# Nanobody mutants against an IS110-like transposase domain

The target is the Transposase IS110-like N-terminal domain-containing protein from Eubacteriales.

Target sequence: MLILGCDVGSETHYVRAIDTRGRELSKSALPFSNSSEGFQSAKEWAIKIAAANNKNQIVMGLEPTGHYWFSLATWMITNGISVVQVNPYAVKQTKEVNPSANQG

Starting nanobody (numbered sequentially, not by an antibody scheme): QVQLQESGGGLVQPGGSLRLSCAASGSTSNMLGMGWYRQTPGNQRELVATIFSDGSTEYADSLKGRFTISRENAENTVYLQMNSLKPEDTAIYYCKYIGRRGNILGPSYWGQGTQVTVSS

Folding the sequences together gives this model.
Amino acid sequence: MLILGCDVGSETHYVRAIDTRGRELSKSALPFSNSSEGFQSAKEWAIKIAAANNKNQIVMGLEPTGHYWFSLATWMITNGISVVQVNPYAVKQTKEVNPSANQG
Amino acid sequence: QVQLQESGGGLVQPGGSLRLSCAASGSTSNMLGMGWYRQTPGNQRELVATIFSDGSTEYADSLKGRFTISRENAENTVYLQMNSLKPEDTAIYYCKYIGRRGNILGPSYWGQGTQVTVSS
Repeated sequence: MLILGCDVGSETHYVRAIDTRGRELSKSALPFSNSSEGFQSAKEWAIKIAAANNKNQIVMGLEPTGHYWFSLATWMITNGISVVQVNPYAVKQTKEVNPSANQG
Repeated sequence: QVQLQESGGGLVQPGGSLRLSCAASGSTSNMLGMGWYRQTPGNQRELVATIFSDGSTEYADSLKGRFTISRENAENTVYLQMNSLKPEDTAIYYCKYIGRRGNILGPSYWGQGTQVTVSS
């Protein structure tokens, strides 16, 4: 399973790809616009990373703060990417959230 | 539904070159990409290079510059050019075909593997 960690913004979102052990597979965050074109770009980017890393499922995790996540989440679901809510407090409390790029 | 025919492996001296090829046949109308992976005994298959239908590529960081993946679109054939070969490049090299199903990943297929041996 490939997990997309998305930082939601008003005009621009940022996404990282990680595996189920928390290892980052994308090297850096991808910025994409809050638009159908941006959502399509992010999806194609995620599919390529999943393909290259032998992952057969993709799930997006996002924090539903404000209103800007709704169009992204709706678009991803209708375009075949499951969306789950993340608890940013629980993620922020663990040292394993990535004190180092090589830790998985 | 997809069959892969790999060729080009063999024995080569350090510093030498080899070109691997992989031809895909069967139900290939929905290809996302094709790539090469390698495996040594006791280890998992590792990415060497993947080329996608839009022409973009992914390489293992350590191999970029020595290895080049390319594709002939009309034949669904990919090549791996391997230059400046070292003994640590000795492995079984596998071709992978990656399908697309609609807007998501489809099934993937693997070749039988071809041995590359770099030795004096």

All structures and binding changes below are computed predictions, not measurements.

1. L32M, applied to the starting nanobody, yields a binder predicted to be equivalent to it. L32, in CDR1, only grazes the target's helical residues I47 and A51, whereas the longer, more flexible methionine rests against target I47 and K48. The closer contact brings no evident benefit, and the starting sequence remains the working design.

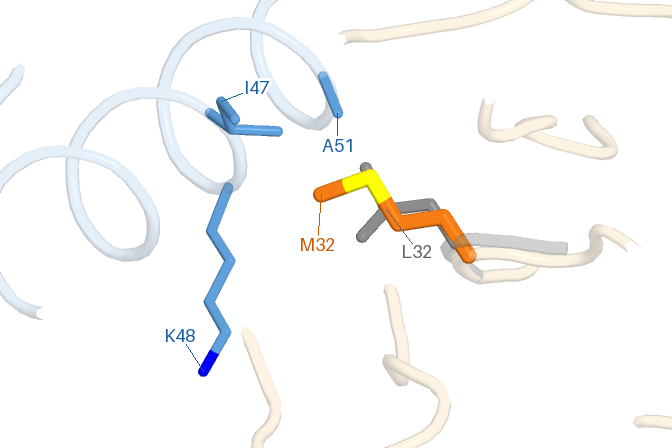
L32M beside target I47, K48 and A51, with the old side chain in gray, the new one in orange and target residues in blue. In every panel, a dashed line is a polar contact in that particular model; the text counts only contacts that most of the models share.

2. With S56A, predicted target engagement is comparable to that of the working design. The CDR2 serine forms a hydrogen bond to target K48, while alanine has no hydroxyl and makes only marginal contact with the lysine. The bond appears dispensable, perhaps because the binder's D54 also holds K48 through a salt bridge. Serine is retained.

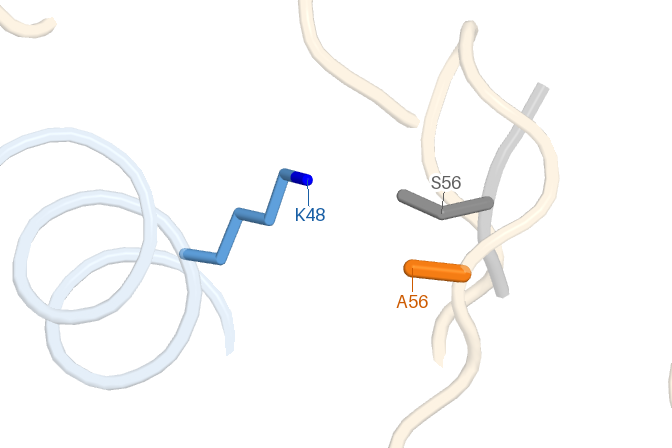
S56A and target K48.

3. I98Y is expected to leave the binder holding the target far less tightly. I98, in CDR3, lies against target A51, a small nonpolar spot on the helix. With tyrosine the complex has no reliable modelled arrangement, so new contacts cannot be assigned. Either the ring's bulk or its polar hydroxyl could be responsible, and the mutation is dropped.

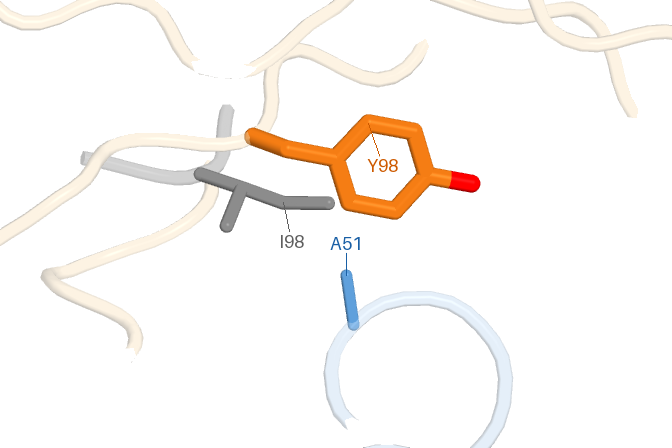
I98Y and target A51.

4. The K96P+N103L change severely hurts predicted binding. In CDR3, K96 hydrogen-bonds to target N54 and to the backbone of target A51, and N103 makes a backbone hydrogen bond to target K43. The mutant cannot be placed with confidence. Proline lacks the lysine's amino group and constrains the main chain, which makes it a plausible cause, but its effect cannot be separated from that of the leucine. Neither is kept.

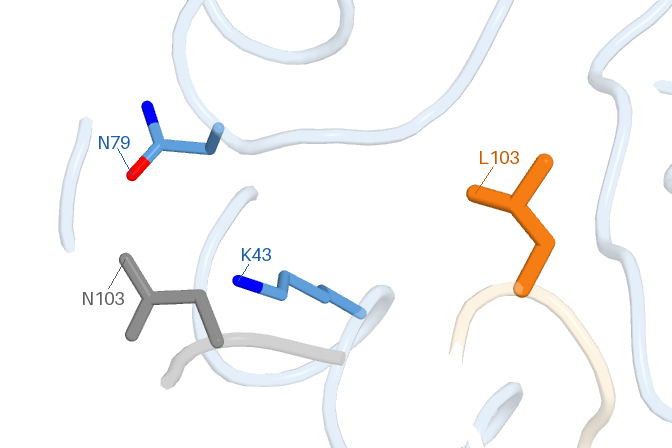
N103L near target K43 and N79, with the mutant laid onto the earlier design's pose.

5. The I98F+N103T mutant's modelled grip on the target is about the same as the working design's. F98 sits against target A51, as isoleucine does. T103 preserves the backbone hydrogen bond to target K43 and adds another bond to that residue. Elsewhere, the binder's E58 loses contact with target A52, and its K96 loses the bond to the backbone of target A51. Gains and losses may cancel, and the working design is unchanged.

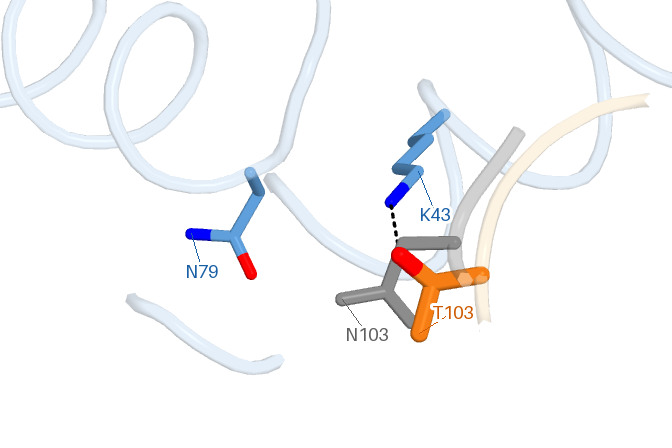
N103T near target K43 and N79.

6. F52H yields a much looser predicted binder. F52, in CDR2, lies against target K48, whose long hydrocarbon stem and terminal charge both suit an aromatic face. Histidine offers a smaller, more polar ring that probably covers the lysine less well, although the mutant's placement is too uncertain to confirm this. Phenylalanine stays.

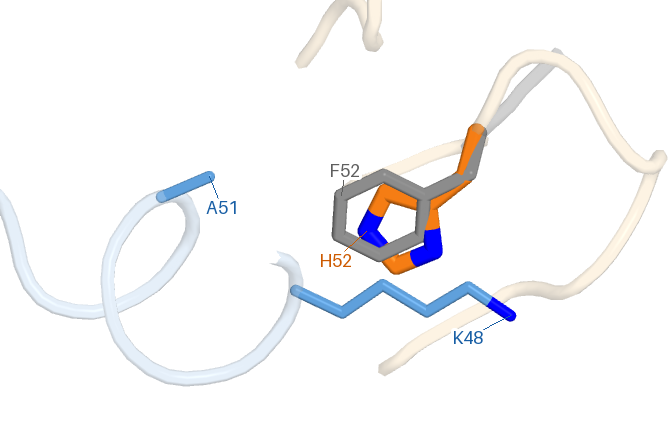
F52H near target K48 and A51, with the mutant laid onto the earlier design's pose.

7. Under K96H, computed engagement of the target is sharply reduced, and no dependable binding mode emerges. Histidine can form hydrogen bonds, but it is shorter and stiffer than lysine and mostly uncharged. It probably cannot reach both the target's A51 backbone, near the end of the helix, and N54 in the following loop. The mutation is discarded.

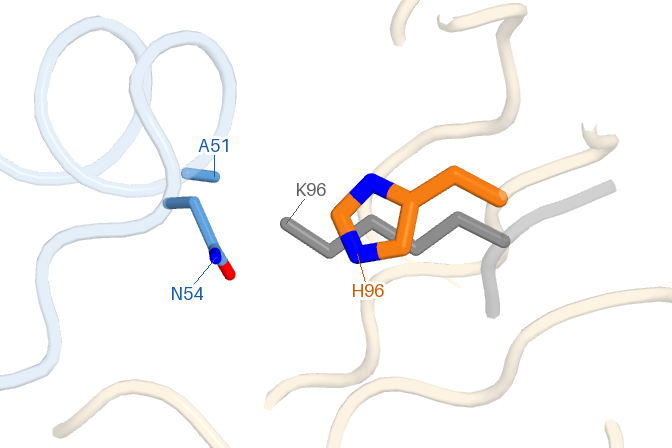
K96H with target A51 and N54.

8. L32A+F52L is predicted to leave the binder attached less tightly. Alanine shortens a side chain that lightly touches target I47 and A51, and leucine replaces the ring that covers target K48. The resulting complex is poorly defined. Both positions remain nonpolar, so the loss may reflect size or shape, but neither mutation can be blamed individually. The working design keeps both original residues.

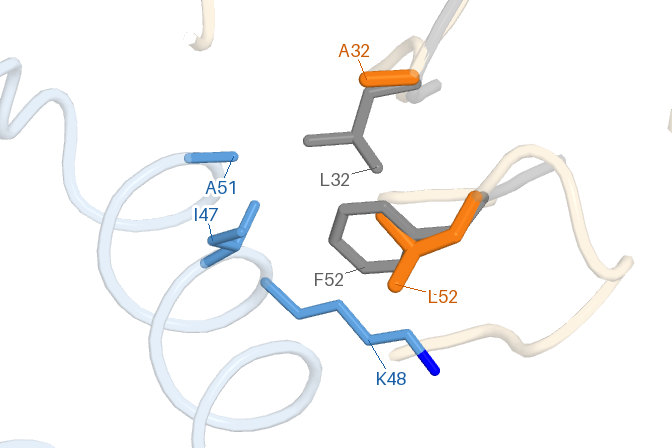
L32A+F52L near target I47, K48 and A51, with the mutant laid onto the earlier design's pose.

9. The I98F change, on its own, helps predicted binding. Phenylalanine maintains the contact with target A51, and its broad face may cover this flat part of the helix better than isoleucine does. The gain comes even though the binder's E58 no longer rests on target A52. Comparison with mutant 3 points to tyrosine's hydroxyl, rather than its ring, as the liability, and comparison with mutant 5 suggests that N103T offsets the benefit of F98. This mutant becomes the working design.

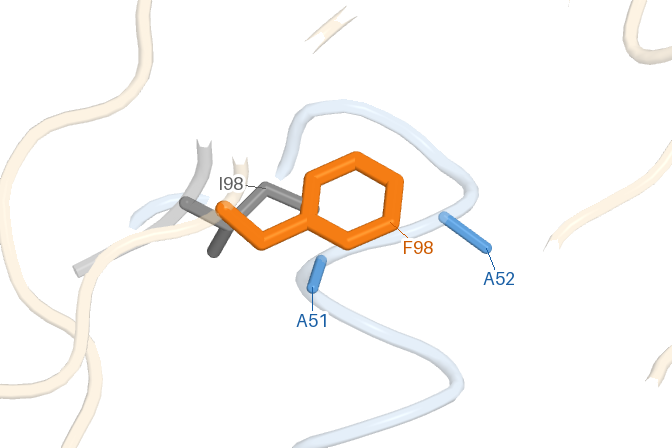
I98F with target A51 and A52.

10. The K96W+R100S mutant's predicted grip is looser than the working design's. K96 gives up its hydrogen bonds to target A51 and N54, and R100, also in CDR3, gives up a salt bridge to target E44. The nanobody docks differently, with W96 against target F70 and S100 hydrogen-bonded to target Q85. These contacts belong to another binding mode and do not appear to compensate for the original polar anchors. Both mutations are dropped.

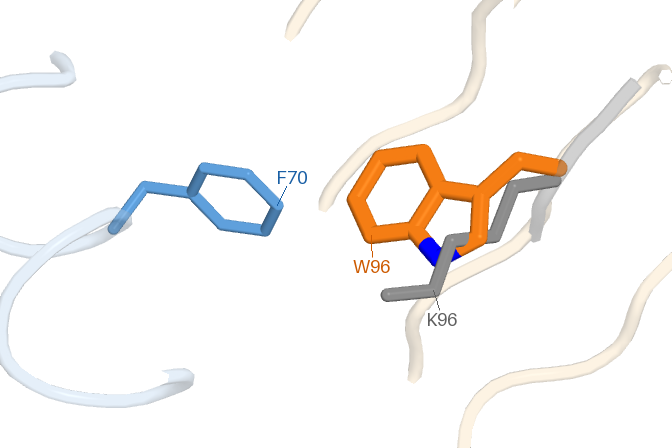
K96W and target F70, with the old binder laid onto the new pose.

11. Applied to the working design, F52E yields a far weaker binder in the prediction, with no well-defined position on the target. Glutamate could in principle pair with target K48, but it removes the aromatic surface and adds a charge close to the binder's D54. Together with mutant 6, this suggests that position 52 serves to cover the lysine with a large nonpolar face. F52 is retained.

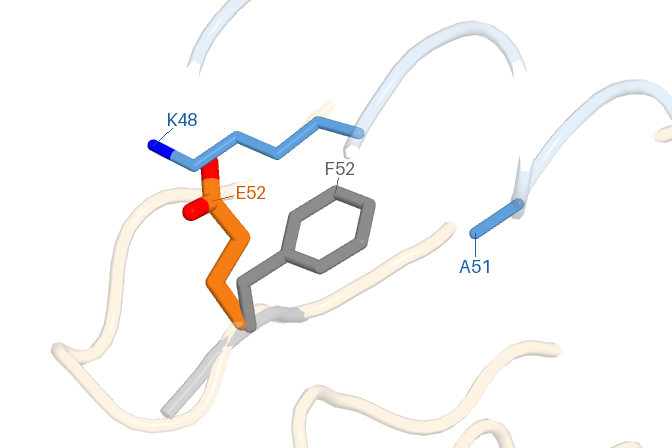
F52E near target K48 and A51, with the mutant laid onto the earlier design's pose.

12. With S56E+I104F, predicted engagement improves over the working design. In CDR2, E56 replaces the serine's hydrogen bond to target K48 with a salt bridge. In CDR3, I104 rests only on target G80, whereas F104 also reaches target I47, I58 and I81, a hydrophobic patch where the helix, a strand and a loop meet. The neighboring binder residue L105 gains contact with target I58 as well. Both mutations suit their surroundings chemically, but their separate contributions are unknown. The pair enters the working design.

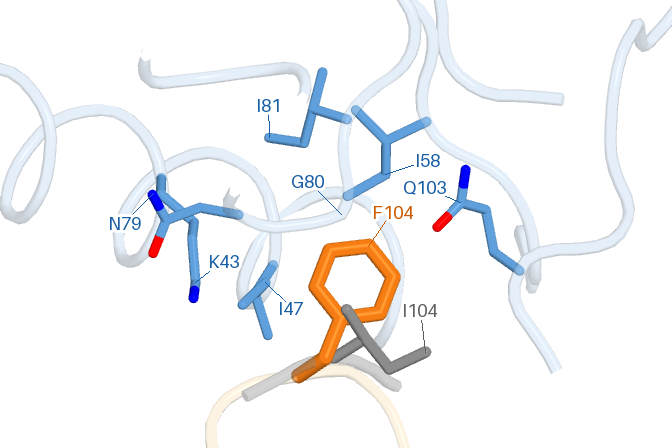
I104F among target K43, I47, I58, N79, G80, I81 and Q103.

13. R101L is expected to leave the binder less tightly bound. Neither arginine nor leucine at this CDR3 position makes a persistent contact with the target. The visible change lies further along the loop, where the binder's F104 loses its contacts with target I47, I58 and I81. R101 may therefore act indirectly, by favoring a loop shape that seats F104, and it is kept.

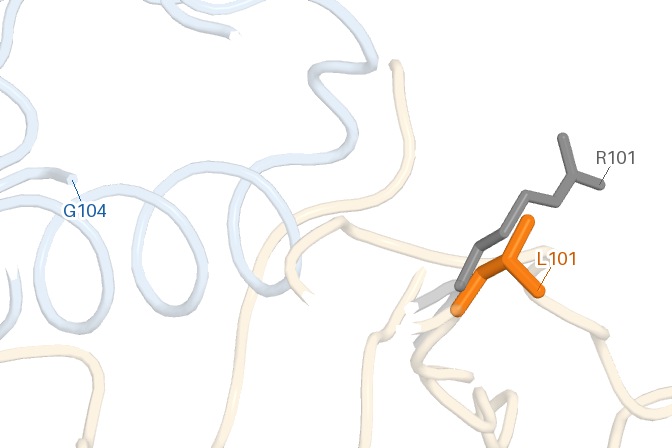
R101L and target G104.

14. The K96M change greatly harms predicted binding and leaves the nanobody without a credible placement. Methionine resembles lysine in its long, flexible chain but has no charged amino group to donate hydrogen bonds to the target's A51 backbone and N54. Length alone thus appears insufficient. In view of the histidine result, the position probably needs both reach and a strong donor, and lysine stays.

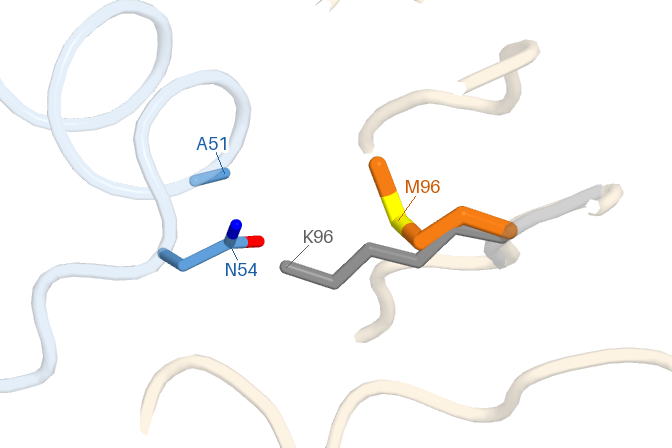
K96M near target A51 and N54, with the mutant laid onto the earlier design's pose.

15. The R101F mutant's computed grip is much looser than the working design's. Position 101 again has no stable contact with the target, and the binder's F104 again withdraws from target I47, I58 and I81. The same pattern with two hydrophobic replacements supports an indirect role for arginine, although the contacts do not explain why phenylalanine costs more than leucine. The mutation is rejected.

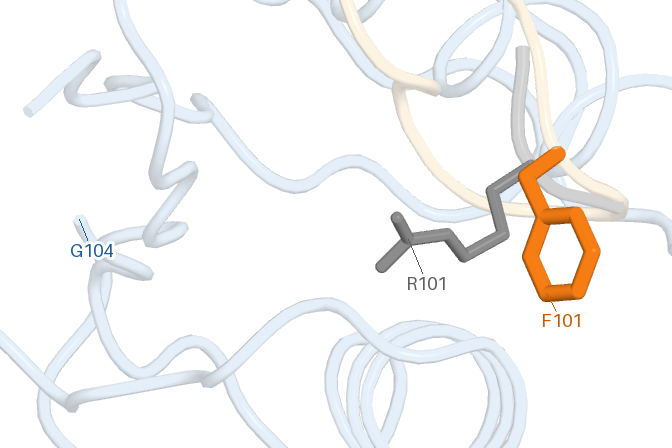
R101F and target G104.

16. D54S yields a binder predicted to be far looser than the working design. The CDR2 aspartate forms a salt bridge with target K48, which a neutral serine cannot reproduce, and the mutant's binding geometry is uncertain. The binder's E56 is still present but apparently cannot stand in for it. D54 is retained as a likely primary partner of the lysine.

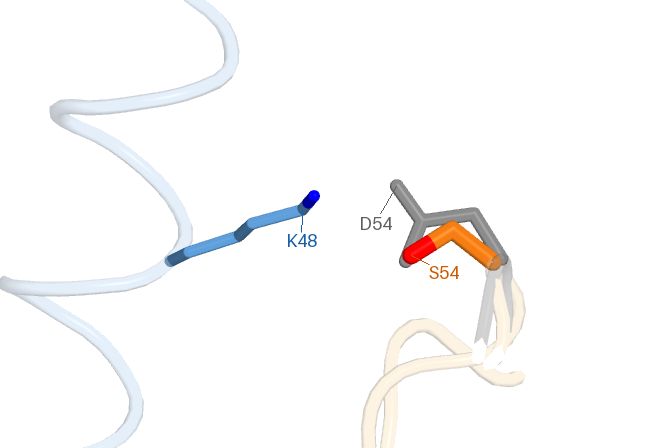
D54S near target K48, with the mutant laid onto the earlier design's pose.

17. L32M, tested on the current working design, reduces predicted engagement. L32 now sits against target I47, and methionine does the same, while the framework residue W110 gains a contact with target N54. These contacts do not account for the decline. The same mutation is neutral in mutant 1, so its effect seems to depend on the rest of the interface. Leucine stays.

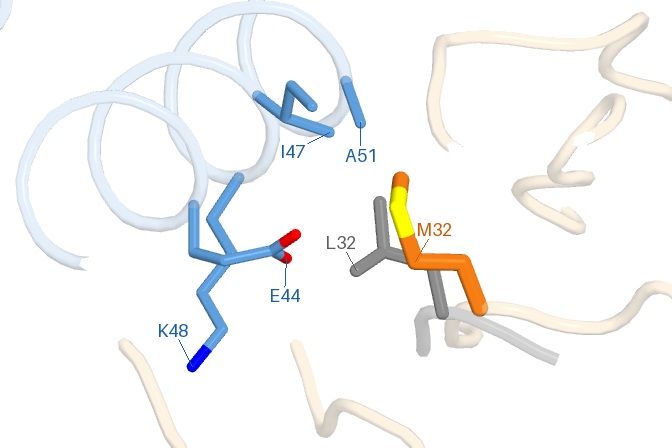
L32M with target E44, I47, K48 and A51.

18. F52A+E56T is predicted to leave the binder holding the target much less tightly. The pair removes both the ring that covers target K48 and one of the salt bridges to it, and no trustworthy complex results. The loss is consistent with the other replacements of F52, although the share due to E56T is unknown. Neither mutation is carried forward.

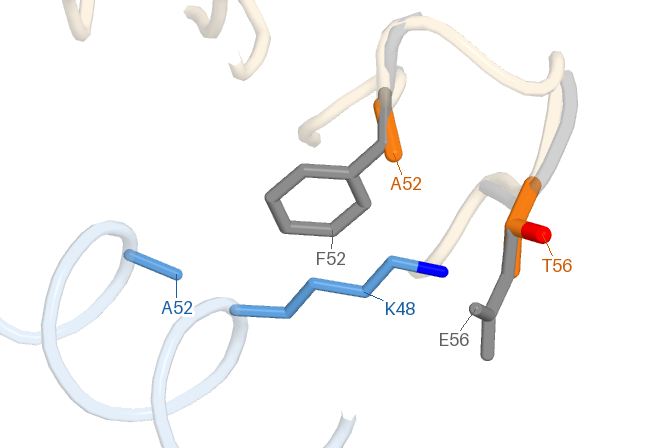
F52A+E56T near target K48 and A52, with the mutant laid onto the earlier design's pose.

19. The E58N change helps predicted binding. By this stage the CDR2 glutamate only brushes target K27, and asparagine makes no lasting target contact. Elsewhere, the binder's F104 gains a contact with target K43. Removing a poorly paired charge near the binder's acidic D54 and E56 may let the interface settle, but the contacts establish no direct cause. The mutation joins the working design.

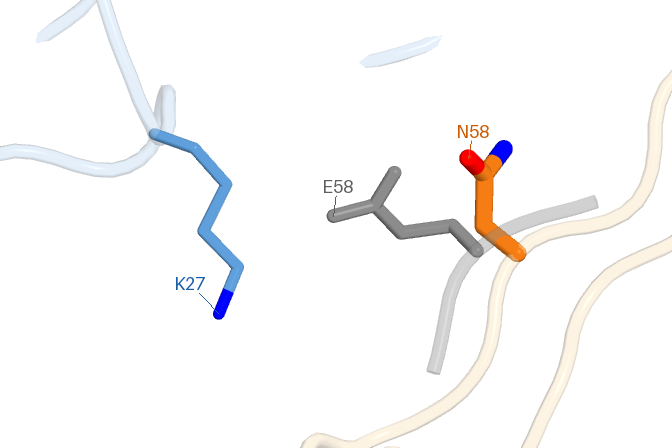
E58N and target K27.

The best design overall is mutant 19, which carries S56E+E58N+I98F+I104F. Its interface is modelled with confidence, and it is predicted to bind far better than the starting nanobody.

Final sequence: QVQLQESGGGLVQPGGSLRLSCAASGSTSNMLGMGWYRQTPGNQRELVATIFSDGETNYADSLKGRFTISRENAENTVYLQMNSLKPEDTAIYYCKYFGRRGNFLGPSYWGQGTQVTVSS

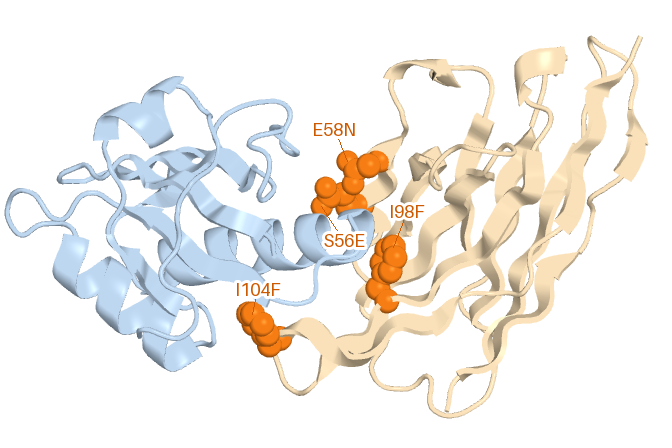
The whole final complex, with the target in pale blue, the binder in pale orange and the side chains that differ from the start as orange spheres.

The predictions favor a binder that covers the target helix from K43 to A52 with nonpolar side chains and pairs with the charges along it. Target K48 is a focal point, best served by phenylalanine at binder position 52 and aspartate at 54. Glutamate at 56 adds a further salt bridge, although that position tolerates alanine in the starting design. Near the helix end, binder position 96 calls for lysine, which bonds to the target's A51 backbone and N54.

The favored hydrophobic contacts come mainly from CDR3. The binder's F98 covers target A51 and A52, its F104 lies against target K43, I47, I58, G80 and I81, and its L105 spans target I47, A50, A51, N56 and I58. From CDR1, L32 adds contact with target I47. Around these, binder R100 pairs with target E44, and binder N103 bonds through its backbone to target K43. The framework contributes a salt bridge from D61 to target K27 and a hydrogen bond from Y37 to the target's A52 backbone, neither tested by mutation.

On the binder, the predictions disfavor smaller or polar residues at 52, loss of the charge at 54, replacement of K96, tyrosine at 98 and, in the improved interface, methionine at 32. Positions without a steady target contact also matter: the predictions favor asparagine over glutamate at 58, and arginine over leucine or phenylalanine at 101.